# Substitutions in a nanobody against a Methanocella response regulator

The target is a putative response regulator from Methanocella.

Target sequence: MDRLLIVDDNIELLCLYKKMLSVQGKYDIAGMAGNGRDAVIKYKKLKKKPDLVLMDVNMPELDGISAAREIRRYDRGAKIIFVTAEQVYNSDMPPELSGASILRKPFSRAEFIGAIKQALKKRLDDDKN

Starting nanobody, numbered sequentially along the chain: EVQLVESGGGVVQPGGSLRLSCVASRIAVSKDGMAWYRQTPGNQRDWLATINILGRTNYADSVKGRFTVSRDNAKNTVYLQMNSLRPEDTALYYCRDNYRGYWGQGTLVTVSS

Structure prediction before any mutation:
């Protein structure tokens, strides 16, 4: 079962993501965080690393891009999907976030699950770049 | 070496305004999330406001509507505009670079009649 850390400051969205993932029966929620700092702390504290992080970008205090950079300093192989309404492209990302993907809000259930499946299938040699 | 230097603190009456500045060296404020915190004696630093790498701003509930964070990339400076100041806003104010975790030395704001 793939283990996901889901991060968004909107509690209603966290509950929605949890429900959509539970219906699939293939995913375990390794943790939930309501802000970027808590996301970094939880990533570091989990005994078994998450297989994927779903990271909101626009969050109070520590934004998702900054949080992802901290996570990648700790674990360079961390797999990250940014889930955002922002007009942001892969070319806008700092080099430390190479290979992270972007899922735009709003999205359908199919788009949400599809993005997760694609990110989990990513080859390890893509992370060595 | 990275330095963050806050300025603009001082003594102001309740209802007054101040603008704090944070001048950065050896980093570009446009490339990191930058944040403002404040601290009273014996307490942890409280987050107030952030301007992220994309230029979006977020505020703690206690200052929302009264404080505005902004930046000037040409001057490599982040600002905190503080309006409608209250005695409980009295604190040492710090800016922080969110990627590397550097702190400034702080600038004191005192709000008293």
């Amino acid at each position: 079962m793939d283990r996901l850390l889901i991060v968004d400051d909107n509690i209603e969205l966290l509950c929605l993501y949890k429900k959509m993932l539970s219906v699939q029966g293939k995913y375990d929620i390794a943790g939930m965080a309501g802000n970027g700092r808590d996301a970094v702390i939880k990533y570091k504290k989990l005994k078994k690393k998450p297989d994927l992080v779903l990271m909101d970008v626009n969050m109070p205090e520590l934004d998702g891009i900054s949080a992802a950079r901290e996570i990648r300093r700790y674990d360079r192989g961390a797999k990250i999907i940014f889930v955002t309404a922002e007009q942001v492209y892969n070319s806008d990302m700092p080099p430390e976030l190479s290979g992270a993907s972007i899922l735009r809000k709003p999205f359908s259930r199919a788009e949400f699950i599809g993005a997760i499946k694609q990110a989990l299938k990513k080859r390890l040699d893509d992370d060595k770049n | 070496e990275v330095q963050l230097v806050e300025s603009g603190g001082g003594v102001v009456q309740p209802g007054g305004s101040l603008r704090l500045s944070c001048v950065a060296s050896r980093i570009a404020v446009s490339k990191d999330g930058m944040a403002w915190y404040r601290q009273t004696p014996g307490n942890q630093r409280d987050w107030l406001a952030t301007i992220n790498i994309l230029g979006r701003t977020n505020y703690a509930d206690s200052v929302k509507g009264r404080f505005t964070v902004s930046r000037d990339n040409a001057k490599n400076t982040v600002y905190l505009q503080m309006n409608s100041l209250r005695p409980e806003d009295t604190a040492l104010y710090y800016c922080r670079d969110n990627y590397r975790g550097y702190w400034g030395q702080g600038t004191l704001v005192t709000v008293s009649s």

Every structure and binding outcome here comes from prediction, not measurement.

1. N58Y ranks lower than the starting design. The binder's Asn58, in CDR2, hydrogen-bonds to the target's own Asn58 and to the backbone of target Met59, and rests against target Pro60. The tyrosine cannot be placed with confidence, so its contacts offer no explanation, although giving up those hydrogen bonds is a plausible cost. The starting design is kept.

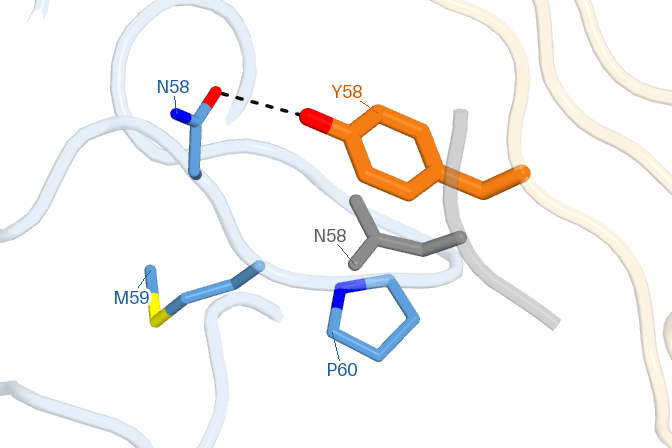
N58Y, with the old side chain in gray, the new one in orange, and target Asn58, Met59 and Pro60 in blue. Each close-up shows one of several predicted models, with close polar atoms joined by dashes; the discussion ignores those that don't recur across predictions.

2. Y99S, in CDR3, leaves computed binding about level. Tyr99 lies against target Arg69 and Arg73 and hydrogen-bonds to target Glu96. Serine retains only a backbone hydrogen bond to Arg73, and binder Leu54 also loses touch with target Val88. The ring's contacts apparently contribute little, but the substitution brings no gain and is not adopted.

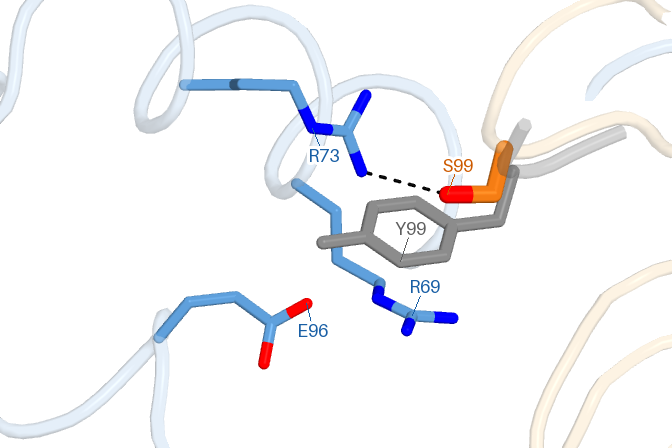
Y99S beside target Arg69, Arg73 and Glu96.

3. N58K is computed to be favorable. Lysine gives up the asparagine's hydrogen bonds, but stretches along target Asn58, Met59 and Pro60 and forms a salt bridge with target Asp9. Elsewhere, binder Thr57 gains a backbone hydrogen bond to target Asn58, while binder Leu54 leaves target Glu86. A flexible chain with a positive tip probably suits this site because it can both follow the loop and reach the acid. This mutant becomes the best design so far.

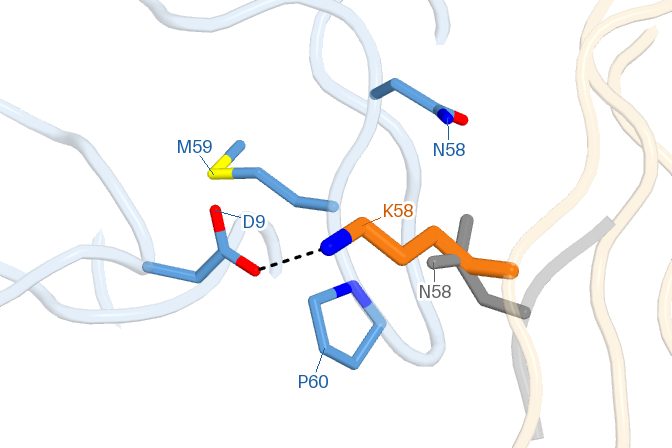
N58K with target Asp9, Asn58, Met59 and Pro60.

4. With T57V, in CDR2, computed binding goes up. Threonine's backbone hydrogen bond to target Asn58 disappears, and valine only grazes that residue. Valine has a similar branched shape, with a methyl group in place of the hydroxyl. The contacts do not explain the gain, but Val57 is carried forward.

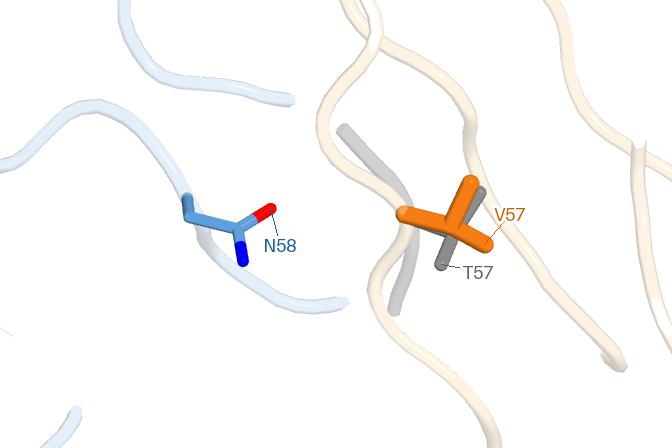
T57V next to target Asn58.

5. I53Y+R56F, both in CDR2, ranks higher than the best design so far. Tyr53 keeps the isoleucine's contacts with target Ile65 and Pro94 and adds Met93. Phe56 gives up the arginine's salt bridge to target Glu86 and its contact with target Asn58, and lies against Glu86 and Val88. Binder Leu54 now reaches target Asp92 and Met93, binder Thr50 meets target Asp63, and binder Tyr99 loses its hydrogen bond to target Glu96. Fuller coverage of a largely nonpolar patch may outweigh the lost polar bonds, though this mutant alone cannot divide the credit. Both substitutions are kept.

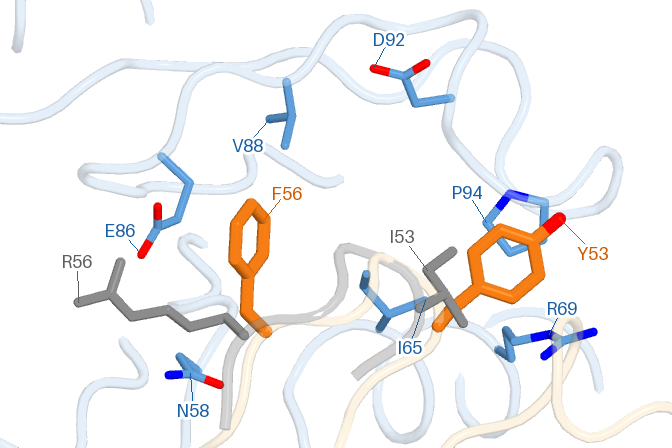
I53Y+R56F among target residues including Ile65, Glu86, Val88, Asp92 and Pro94.

6. Computed binding goes up with N98F, in CDR3. Asn98 hydrogen-bonds to the backbone of target Glu61 and touches Leu62. Phenylalanine cannot make that bond, but its ring spreads over target Glu61, Leu62 and Ser66, and the binder's framework Tyr37 settles against Glu61. The broader packing seems to be worth more than the hydrogen bond it replaces. Phe98 joins the best design so far.

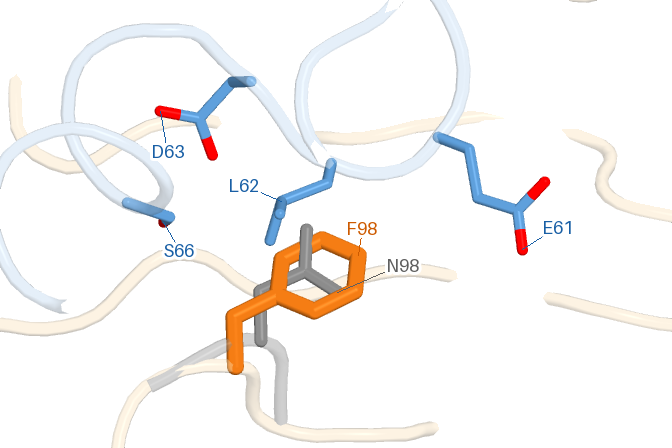
N98F with target Glu61, Leu62, Asp63 and Ser66.

7. K58Y ranks far lower. Tyrosine touches and hydrogen-bonds to target Asn58, but the lysine's salt bridge to target Asp9 and its contacts with Met59 and Pro60 are gone. Binder Thr50 and Leu54 also lose target Asp63 and Met93, respectively, while binder Tyr53 picks up target Arg69. Tyrosine has now fared worse than both asparagine and lysine, which suggests that a rigid ring fits this loop poorly, beyond simply lacking a charge. Lys58 stays.

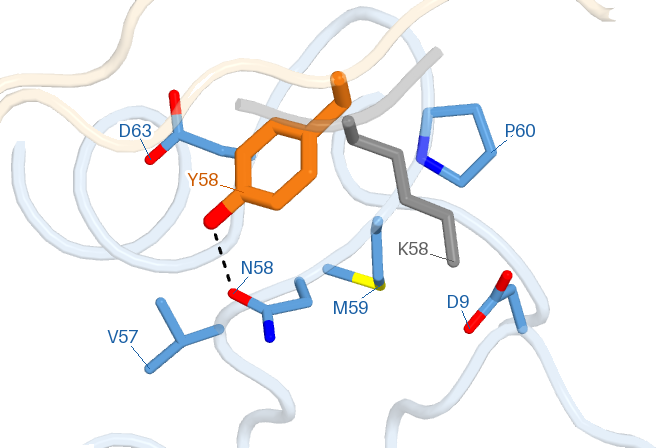
K58Y with target Asp9, Asp63 and the stretch from Val57 to Pro60.

8. Y99S, now made in the best design so far, ranks about the same. Here Tyr99 leans on target Arg69 and Arg73, whereas serine only brushes Arg73. Removing the ring has made little difference in either background, so a side chain can evidently sit at the interface without doing much for predicted binding. Tyr99 is retained.

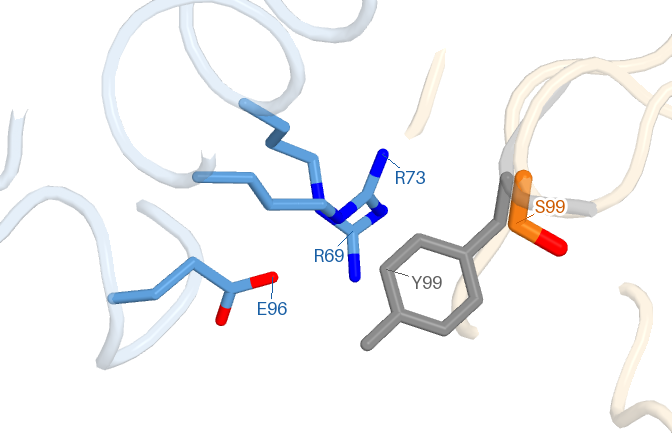
Y99S near target Arg69, Arg73 and Glu96.

9. The reversion Y53I is computed to be unfavorable. Isoleucine still meets target Ile65 and Pro94, but neither it nor binder Leu54 reaches target Met93. This isolates one half of the earlier paired substitution: with Phe56 present, tyrosine at 53 helps in its own right, perhaps by extending the packed surface to Met93. It does not tell us what R56F contributes alone. Tyr53 remains.

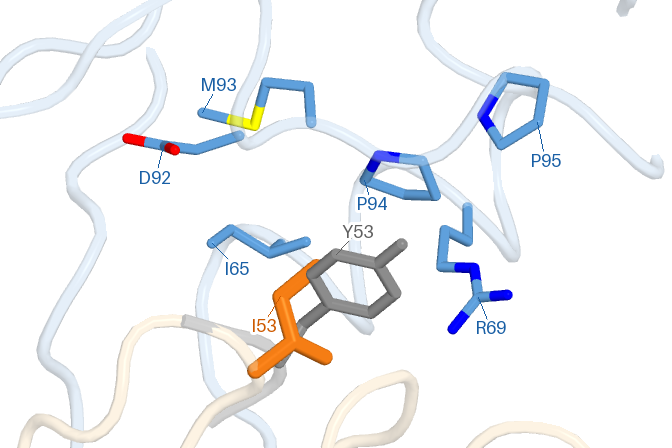
Y53I with target Ile65, Arg69 and the stretch from Asp92 to Pro95.

10. F56Y is computed to be roughly neutral. Phenylalanine contacts target Glu86 and Val88, while tyrosine keeps only Glu86, and its hydroxyl finds no hydrogen-bond partner on the target. The site appears to tolerate the extra polar group without profiting from it, and Phe56 is kept.

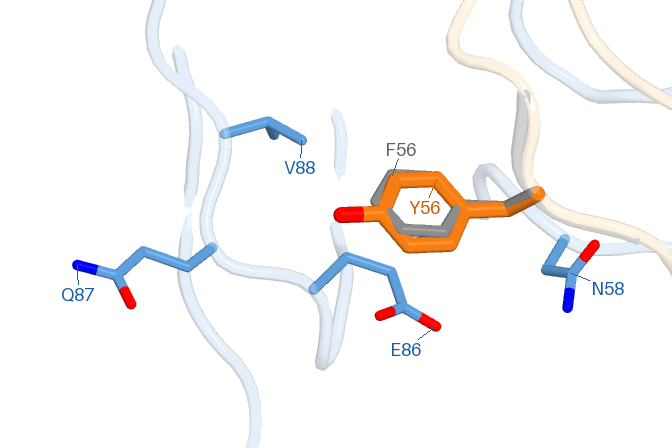
F56Y beside target Asn58, Glu86, Gln87 and Val88.

11. With N52H, in CDR2, computed binding goes down. Asn52 simply rests against target Asp63. Histidine keeps that contact, adds target Val57 and Ile65, and hydrogen-bonds to target Glu86, so the contacts alone do not account for the drop. One possibility is that the larger polar ring is crowded, or costly to strip of water. The design keeps Asn52.

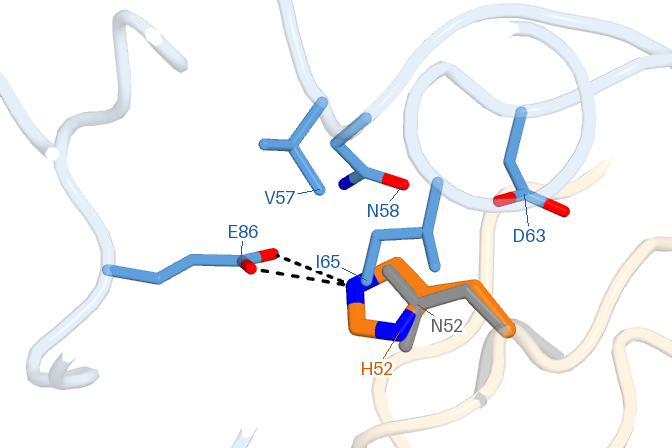
N52H among target Val57, Asn58, Asp63, Ile65 and Glu86.

12. L54I, in CDR2, makes no clear difference to the ranking. Leucine sits among target Ile65, Val88, Asp92 and Met93. Isoleucine holds all of these but Met93, and binder Tyr53 gains a contact with target Arg69. An equally sized nonpolar side chain seems to serve about as well despite its different branching. Leu54 stays in place.

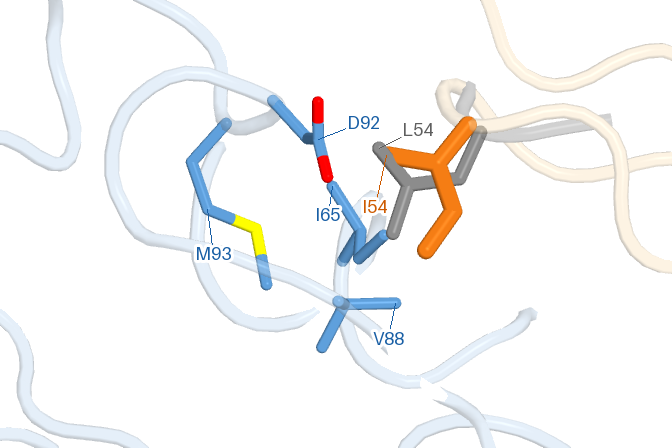
L54I with target Ile65, Val88, Asp92 and Met93.

13. L54F ranks about level with the best design so far. The ring touches the same target residues as leucine, while neighboring binder Tyr53 loses its contact with target Met93. The patch appears to accept several hydrophobic shapes at position 54, with no reward for extra bulk. The substitution is not carried forward.

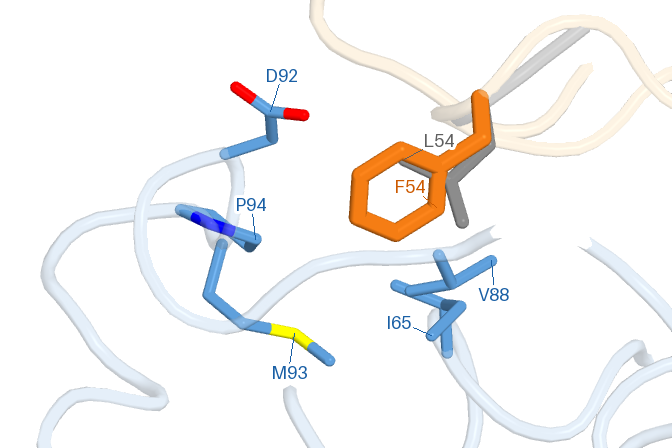
L54F with target Ile65, Val88, Asp92, Met93 and Pro94.

14. Computed binding holds about steady with F56W. Tryptophan preserves the contacts with target Glu86 and Val88 and extends to target Val57, while binder Leu54 loses target Met93. Phenylalanine, tyrosine and tryptophan all perform similarly here, suggesting that exact ring size matters little. Phe56 is retained.

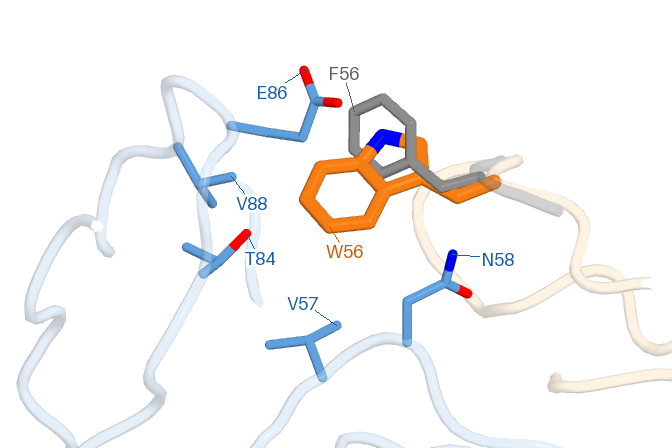
F56W near target Val57, Asn58, Thr84, Glu86 and Val88.

15. T50Q, in CDR2, is computed to be strongly unfavorable. Thr50 hydrogen-bonds to the backbone of target Glu61 and touches Asp63. Glutamine bonds to the backbones of target Met59 and Glu61 and trades Asp63 for Pro60, but binder Tyr37 loses both its hydrogen bond and its packing with Glu61. Farther away, binder Tyr53 exchanges target Met93 for Arg69, and binder Tyr99 regains its bond to target Glu96. The longer side chain probably disturbs the fit around Glu61, at a cost that the new bonds do not repay. Thr50 is kept.

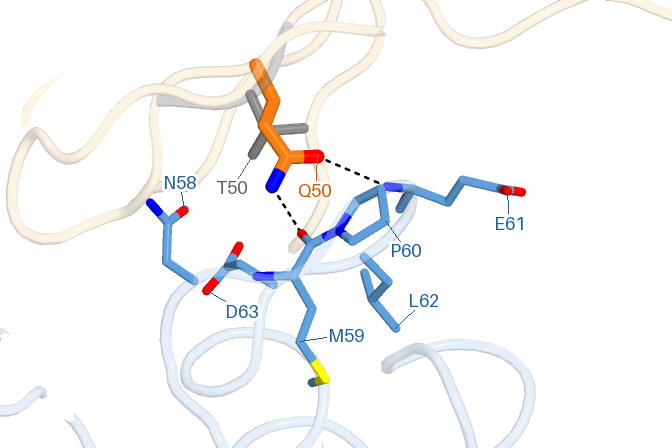
T50Q beside the target loop from Asn58 to Asp63.

The best design overall is mutant 6, which carries I53Y+R56F+T57V+N58K+N98F. It ranks far higher than the starting nanobody, and its interface is predicted with confidence.

Final sequence: EVQLVESGGGVVQPGGSLRLSCVASRIAVSKDGMAWYRQTPGNQRDWLATINYLGFVKYADSVKGRFTVSRDNAKNTVYLQMNSLRPEDTALYYCRDFYRGYWGQGTLVTVSS

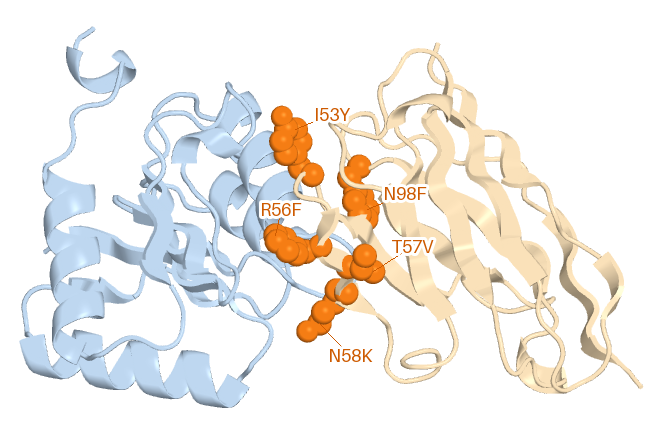
The whole final complex, with the target in pale blue, the binder in pale orange and the side chains that differ from the start as orange spheres.

Along the target loop from Asn58 to Asp63, the predictions favor a specific fit. Binder position 58 does best with lysine, which follows the loop and pairs with target Asp9. Small polar side chains are preferred at binder positions 50 and 52, where threonine and asparagine meet target Asp63. The binder's framework Tyr37 and Trp47 contact target Glu61, though neither is varied here, and phenylalanine at binder position 98 covers target Glu61, Leu62 and Ser66. Valine is favored over threonine at binder position 57, for reasons that remain unclear.

On the target patch formed by Ile65, Val88, Met93 and Pro94, the predictions favor aromatic and hydrophobic coverage, with more latitude in shape. The binder does better with tyrosine than isoleucine at 53, accepts leucine, isoleucine or phenylalanine at 54, and takes any of the aromatic rings tried at 56. Its position 99, over the target's arginines, does about as well with serine as with tyrosine.

The substitutions to avoid, by these predictions, put bulkier residues against the Asn58 to Asp63 loop of the target: tyrosine at binder position 58, glutamine at 50 and histidine at 52. Each can form a hydrogen bond to the target, yet each lowers computed binding, so a new contact should be weighed against the fit it may disturb.